User: The target is a bacterial protein containing a cold-shock domain, and the binder is a minibinder of 94 residues.

Target sequence: MVNNYLINSLNFTALLIFYIFTMKGTVKFFNESKGYGFITNDDTGKDIFVHATGLNGEVLEEGDQVEFIEEEGRKGMVAAQVRVVHD

Starting binder: SIESLLTKESFSKEDIEIIIKGLEEKIEAIEEALDNYGVSEEIKKMIMRPFRSHLKMAKNGDMSPKKYRKLALLLLMPSKEIADTFVEMIKANQ

A model of the two together, with the target as the first chain:
């Protein structure tokens, strides 16, 4: 097998779910020592809080293009499952 | 109809209420399907968190027209296929 398997209907359903919940944003800043920052949601123009626990090991820099989901956290809506988009 | 919402540029109060009711019913249907799979309450709560968060955002009016169109698309997806997909992803991560 040269390429990864494509599981047709099930992978399509998973991709569609991710598309529906995924948002795009631009990192406003991230303070590594304090473990938090803000992402500007490109779709709404509103800033959303992100904590280090929502990064899953990603390193954020000001101006990075990211994909993320919005979840309800303890103190309101937060960005989670943040992934830096390259290109 | 739900299909008509997929292309709307703006959403009336009535349109949003259709989406909210549809999402509530979708959440219940997905949870029932997950229960039939024997998914633990902890895992079910984790799976349903983005659905419930989006329900809250829709109720609060914290959504763009694009996001409402995405939710309309979700409402057209069969709940069993959504549940099946999560169960398969859980198995793949174990």
């Amino acid at each position: 097998m040269v390429n990864n398997y494509l599981i047709n209907s099930l992978n399509f359903t998973a991709l569609l779910i991710f598309y529906i919940f995924t948002m795009k944003g631009t990192v406003k800043f991230f303070n590594e020592s304090k473990g938090y920052g803000f992402i500007t949601n490109d779709d709404t123009g509103k800033d959303i809080f992100v904590h280090a626990t929502g990064l899953n090991g990603e390193v954020l820099e000001e101006g990075d293009q990211v994909e993320f989901i919005e979840e309800e956290g303890r103190k309101g809506m937060v960005a989670a499952q943040v992934r830096v988009v390259h290109d | 109809s739900i299909e008509s919402l997929l292309t709307k540029e703006s959403f009336s109060k009535e349109d949003i209420e259709i989406i909210i009711k549809g999402l509530e019913e979708k959440i219940e249907a997905i949870e029932e399907a997950l229960d039939n799979y024997g998914v633990s309450e902890e895992i079910k709560k984790m799976i349903m968190r983005p659905f419930r968060s989006h329900l809250k955002m829709a109720k609060n009016g914290d959504m763009s027209p694009k996001k409402y169109r995405k939710l309309a698309l979700l409402l057209l997806m069969p709940s069993k296929e959504i549940a099946d997909t999560f169960v398969e992803m859980i198995k793949a991560n174990q």

Where does the binder sit?

Model: It covers a hydrophobic helix of the target, including L16, I17, Y19, I20 and F21, and reaches nearby strand and loop residues such as M23, D43, K46 and E70. Binder helices 3, 4 and 5 and their connecting loops supply the contacts. Every structure and every effect on binding described here is computed rather than measured. Each design is compared with the incumbent, the best design up to that point.

User: Does I82→S undermine what the starting binder already does well?

Model: Yes, it is predicted to weaken binding. In binder helix 5, I82 rests against target I17, which the small, polar serine scarcely reaches. Binder L73 also loses target I20. A new hydrogen bond from binder E81 to target T13 apparently cannot make up for the lost nonpolar packing, so I82 stays.

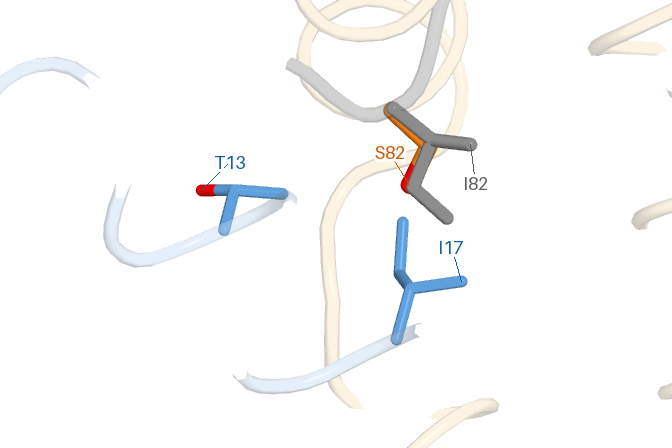
I82→S is shown near target T13 and I17, with the old side chain gray, the new one orange and target residues blue. Throughout, dashed lines are the polar contacts of just the one model drawn; the description keeps to bonds found in a majority of the models.

User: What happens to binding if we go with M77→I in the binder?

Model: Very little; predicted binding is roughly unchanged. This loop methionine touches target L16 and I17, while the shorter isoleucine keeps only L16. Elsewhere, binder R49 gains contact with target E71, and binder E81 with target T13, which may offset the loss. The replacement is not kept.

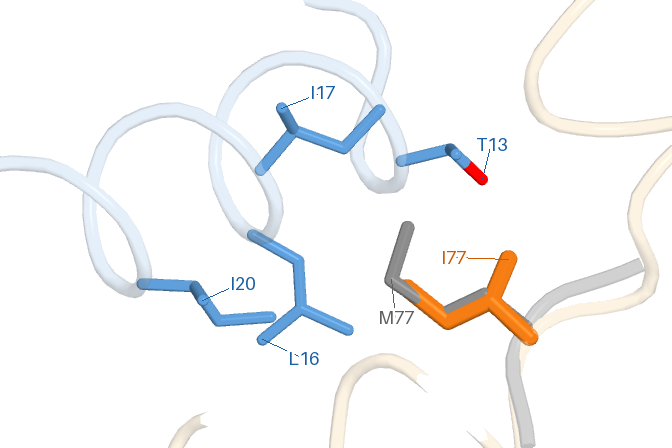
Binder M77→I is shown with target T13, L16, I17 and I20.

User: What does S64→N do to binding?

Model: Nothing notable; modelled binding holds steady. S64, in a binder loop, hydrogen-bonds to target D43. Asparagine lies against that same residue and forms hydrogen bonds with its backbone. The more elaborate contact brings no clear advantage, and serine stays.

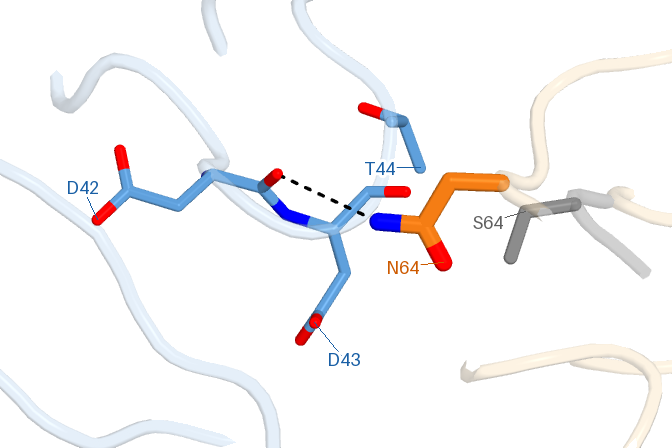
S64→N is shown with target D42, D43 and T44.

User: Evaluate how L74→F affects this binder compared with the incumbent.

Model: It probably matches the incumbent in predicted binding. Both side chains reach from binder helix 4 to target I20 and F21. With the larger ring come new contacts, including binder L71 with target F21 and binder F51 with target I17, but binder P50 loses F21. Packing seems to be redistributed without net benefit, so L74 remains.

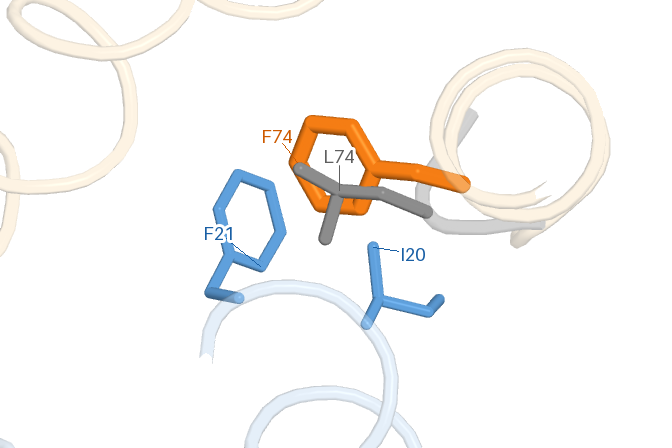
L74→F is shown with target I20 and F21.

User: Does S53→A undermine the incumbent's hold on the target?

Model: No, it builds on it, with stronger predicted binding. The serine in binder helix 3 only grazes target E70 and M77. Alanine settles against target E71, E72 and M77, and binder R49 gains contact with E71. Dropping the hydroxyl may allow a closer fit to the target strands, and alanine also generally favors a helix. This design becomes the incumbent.

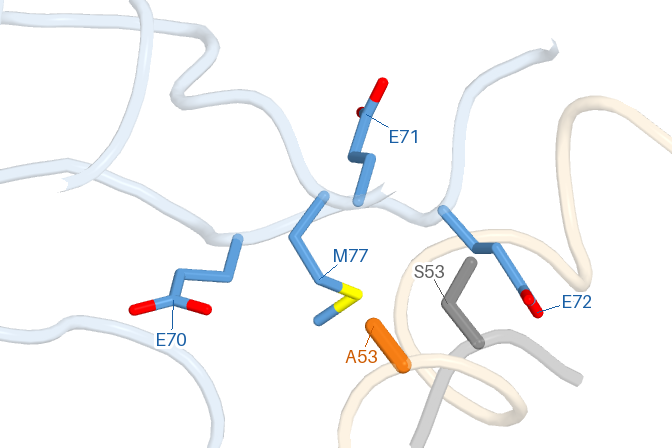
S53→A is shown with target E70, E71, E72 and M77.

User: What happens if we add K70→M?

Model: Predicted binding stays about the same. K70 in binder helix 4 lies against target Y19 and I20 and hydrogen-bonds to the Y19 backbone. Methionine keeps the packing without that bond, while binder H54 meets target M23 and binder K67 bonds to the target T22 backbone. Lysine's carbon chain may therefore do much of the work here. K70 is retained.

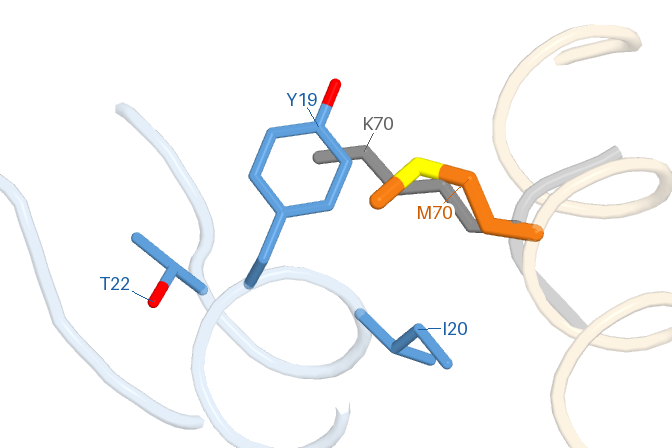
K70→M is shown with target Y19, I20 and T22.

User: What does P50→H do to binding?

Model: It weakens predicted binding. P50 in binder helix 3 touches target F21 and E71, whereas histidine keeps only F21. Binder R49 also loses E71, and binder L74 loses F21. The bulkier ring plausibly disturbs a spot where compact proline fits between the target's helix and strand. Proline stays.

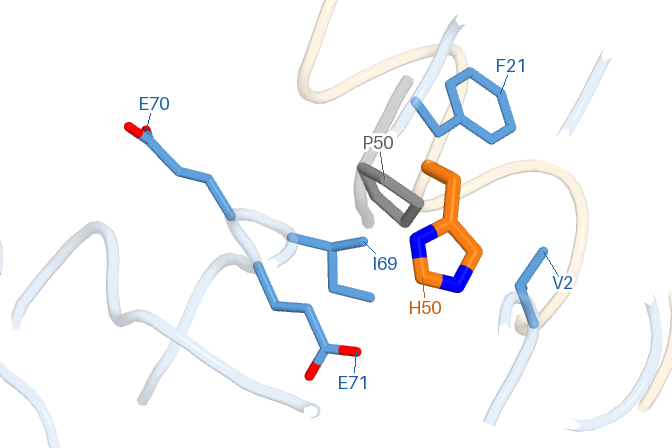
P50→H is shown with target V2, F21, I69, E70 and E71.

User: Evaluate L74→F now that the incumbent carries A53.

Model: It is again expected to match the incumbent. Phenylalanine preserves leucine's contacts with target I20 and F21. Binder L71 gains F21, binder P50 trades F21 for target I69, and binder L73 loses target L16. The ring appears to be tolerated in both backgrounds, but it is not adopted.

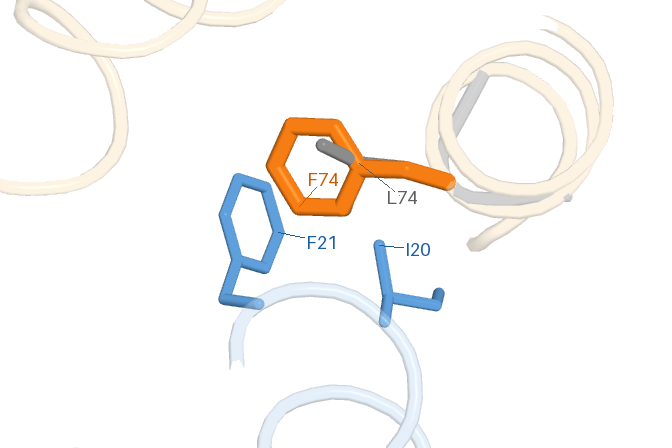
L74→F is shown beside target I20 and F21.

User: Does M63→L undermine what the incumbent does well?

Model: No, it is predicted to improve on it. Neither side chain at this binder loop position makes a lasting contact with the target, so direct contacts do not explain the gain. Elsewhere, binder P50 gains target I69 and binder K67 bonds to the target T22 backbone, while binder K70 loses its bond to target Y19. Leucine may adjust how the loop positions the neighboring helices. The incumbent now carries S53→A/M63→L.

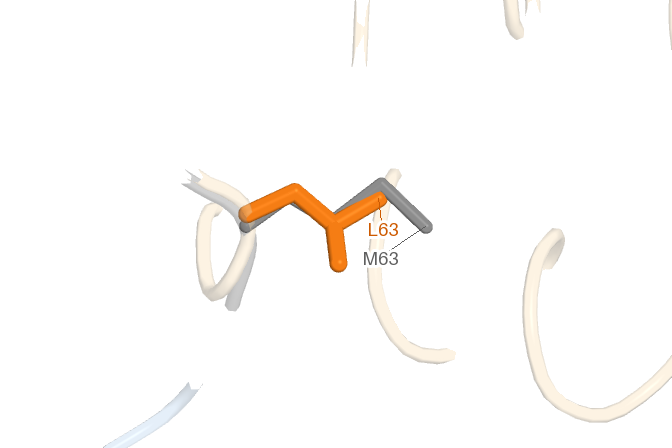
M63→L is shown, with no target residue close enough to be drawn.

User: What happens to binding with I82→L?

Model: It gets weaker in the prediction. Leucine still touches target I17, but binder M77 loses target L16 and I17. Binder K70 gains hydrogen bonds to the target backbone and binder M89 reaches target A14, apparently without compensating. Since serine also does worse here, isoleucine's shape seems to matter along with its hydrophobicity. I82 is kept.

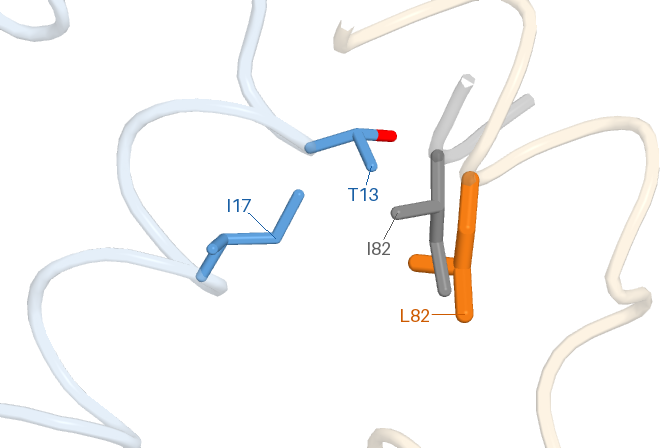
I82→L is shown with target T13 and I17.

User: What does H54→N do to binding?

Model: It strengthens predicted binding. Both side chains in binder helix 3 lie against target F21, so the differences are around them. Binder A53 gains contact with target E72, binder K67 shifts its hydrogen bond from the target backbone at T22 to F21, and binder K70 regains its bond to target Y19. Meanwhile, binder M57 loses target M23 and binder M77 loses target I17. The smaller amide may let its neighbors seat better, though no single contact accounts for the result. The incumbent becomes S53→A/M63→L/H54→N.

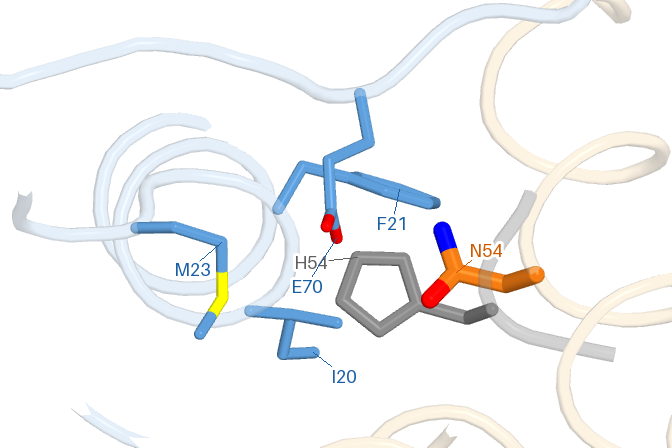
H54→N is shown with target I20, F21, M23 and E70.

User: Evaluate F86→Y against that incumbent.

Model: It probably matches it in computed binding. Either ring in binder helix 5 rests on target I17, and no other contact changes. The added hydroxyl seems to be accommodated without contributing, so F86 stays.

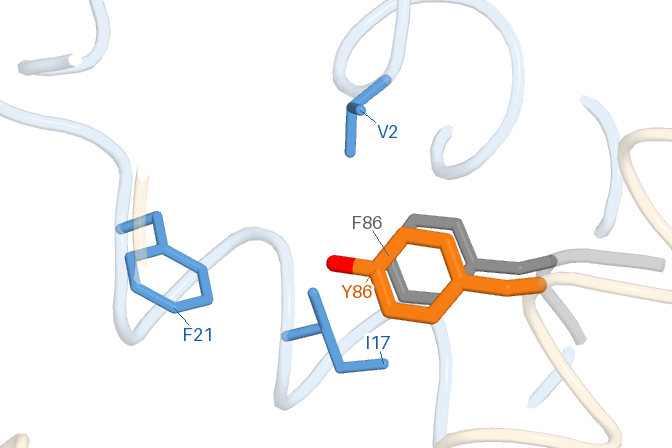
F86→Y is shown with target V2, I17 and F21.

User: Does L74→R undermine the incumbent's fit?

Model: Yes, and predicted binding is far worse. Binder L74 sits against target I20, but the arginine design has no reliable bound arrangement, so its contacts cannot be described. A likely cause is the cost of burying a long, charged side chain against a hydrophobic helix. The replacement is dropped.

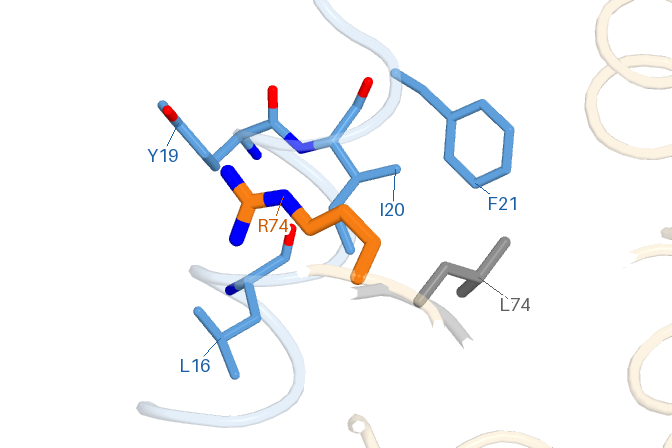
L74→R is laid onto the earlier design's pose, with target L16, Y19, I20 and F21.

User: What happens if we go with L74→I?

Model: Binding is predicted to get weaker. Isoleucine keeps the contact with target I20, but binder P50 loses target I69. Leucine and phenylalanine both branch farther from the backbone than isoleucine does, which may suit this helical position better. Being nonpolar is apparently not enough, and L74 stays.

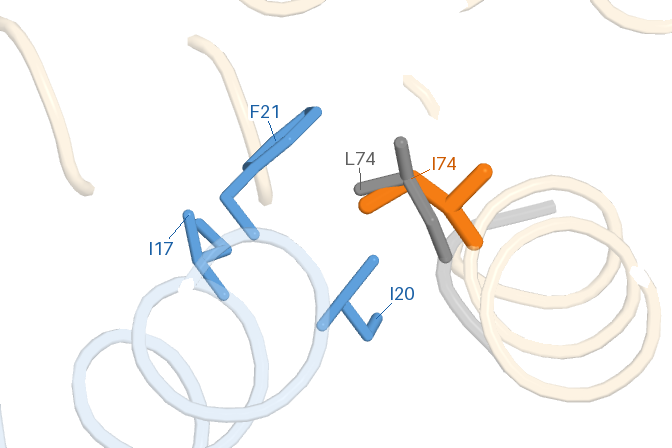
L74→I is shown with target I17, I20 and F21.

User: What does K66→L do to binding?

Model: Nothing notable; predicted binding holds steady. K66 in binder helix 4 only brushes target D43. Leucine makes fuller contact with it, and binder S64 gains a hydrogen bond to it. A nonpolar side chain presumably earns little beside a charged loop residue. The incumbent is unchanged.

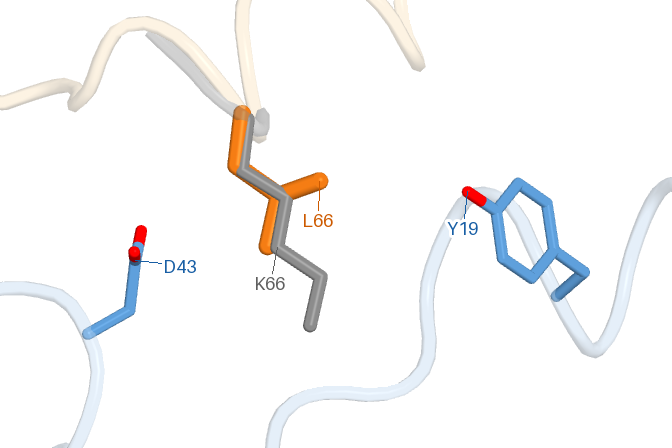
K66→L is shown with target Y19 and D43.

User: Evaluate how D62→E compares with the incumbent.

Model: It is expected to perform about equally. D62 in the binder loop forms a salt bridge with target K46, while the longer glutamate hardly meets that lysine. The bridge may contribute little, as is common when water competes for the charges. D62 is retained.

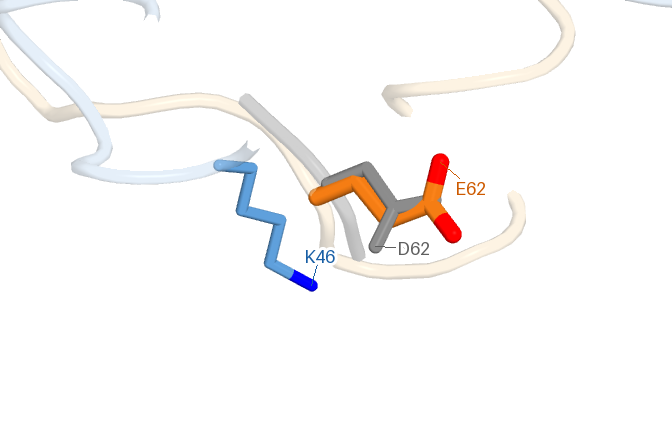
D62→E is shown with target K46.

User: Does M57→K undermine what the incumbent does well?

Model: Yes, it lowers predicted binding. M57 in binder helix 3 lies against target E70 and M77. Lysine keeps E70 and forms a salt bridge with it, but loses target M77, and binder A53 loses target E72. Even with another new salt bridge, from binder K66 to target D43, charge pairing seems not to repay the lost packing. M57 stays.

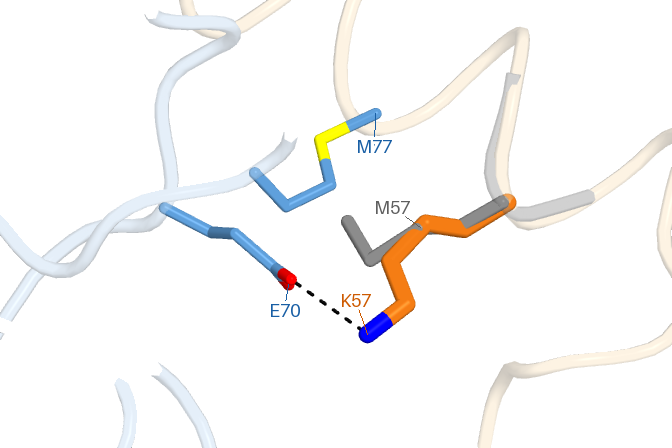
M57→K is shown with target E70 and M77.

User: Which design is best overall?

Model: The one carrying S53→A/H54→N/M63→L. Its predicted binding is far better than that of the starting binder, and its interface is modelled with confidence.

Final binder: SIESLLTKESFSKEDIEIIIKGLEEKIEAIEEALDNYGVSEEIKKMIMRPFRANLKMAKNGDLSPKKYRKLALLLLMPSKEIADTFVEMIKANQ

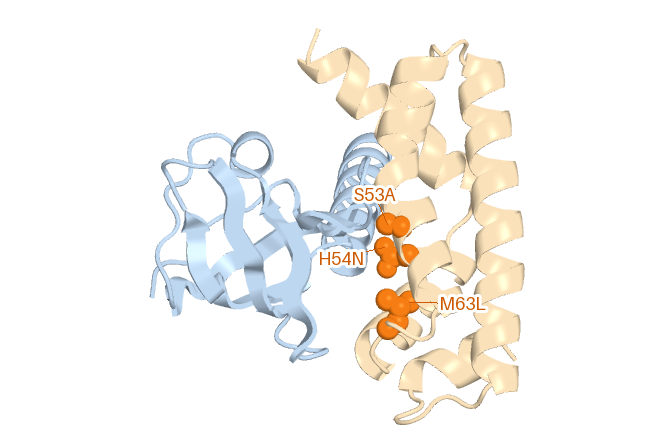
The whole final complex is shown with the target pale blue, the binder pale orange and the side chains that differ from the start as orange spheres.

User: What does this target want from a binder?

Model: The predictions favor well-shaped nonpolar side chains along the target helix. Binder L73 and L74 cover target I20, binder M77 meets target L16, and binder T85 and F86 cover target I17. Binder position 74 accepts leucine or phenylalanine, and position 86 phenylalanine or tyrosine. Position 82 prefers isoleucine to either alternative tried, although it is not among the final design's direct contacts.

Where binder helix 3 meets target F21 and the adjoining strands, they favor compact residues, namely P50, A53 and N54, alongside methionine at 57. Leucine is preferred at binder position 63, probably for an indirect reason.

Polar contacts complete the interface. Binder K67 and K70 hydrogen-bond to the target backbone, and binder R49, K56 and D62 pair with target E71, E72 and K46, respectively. The replacements tried at binder positions 62, 64, 66 and 70 make little predicted difference, which suggests some freedom there.

Above all, the predictions argue against arginine at binder position 74. They also disfavor isoleucine there, serine or leucine at 82, histidine at 50, and trading methionine's packing at 57 for a lysine salt bridge.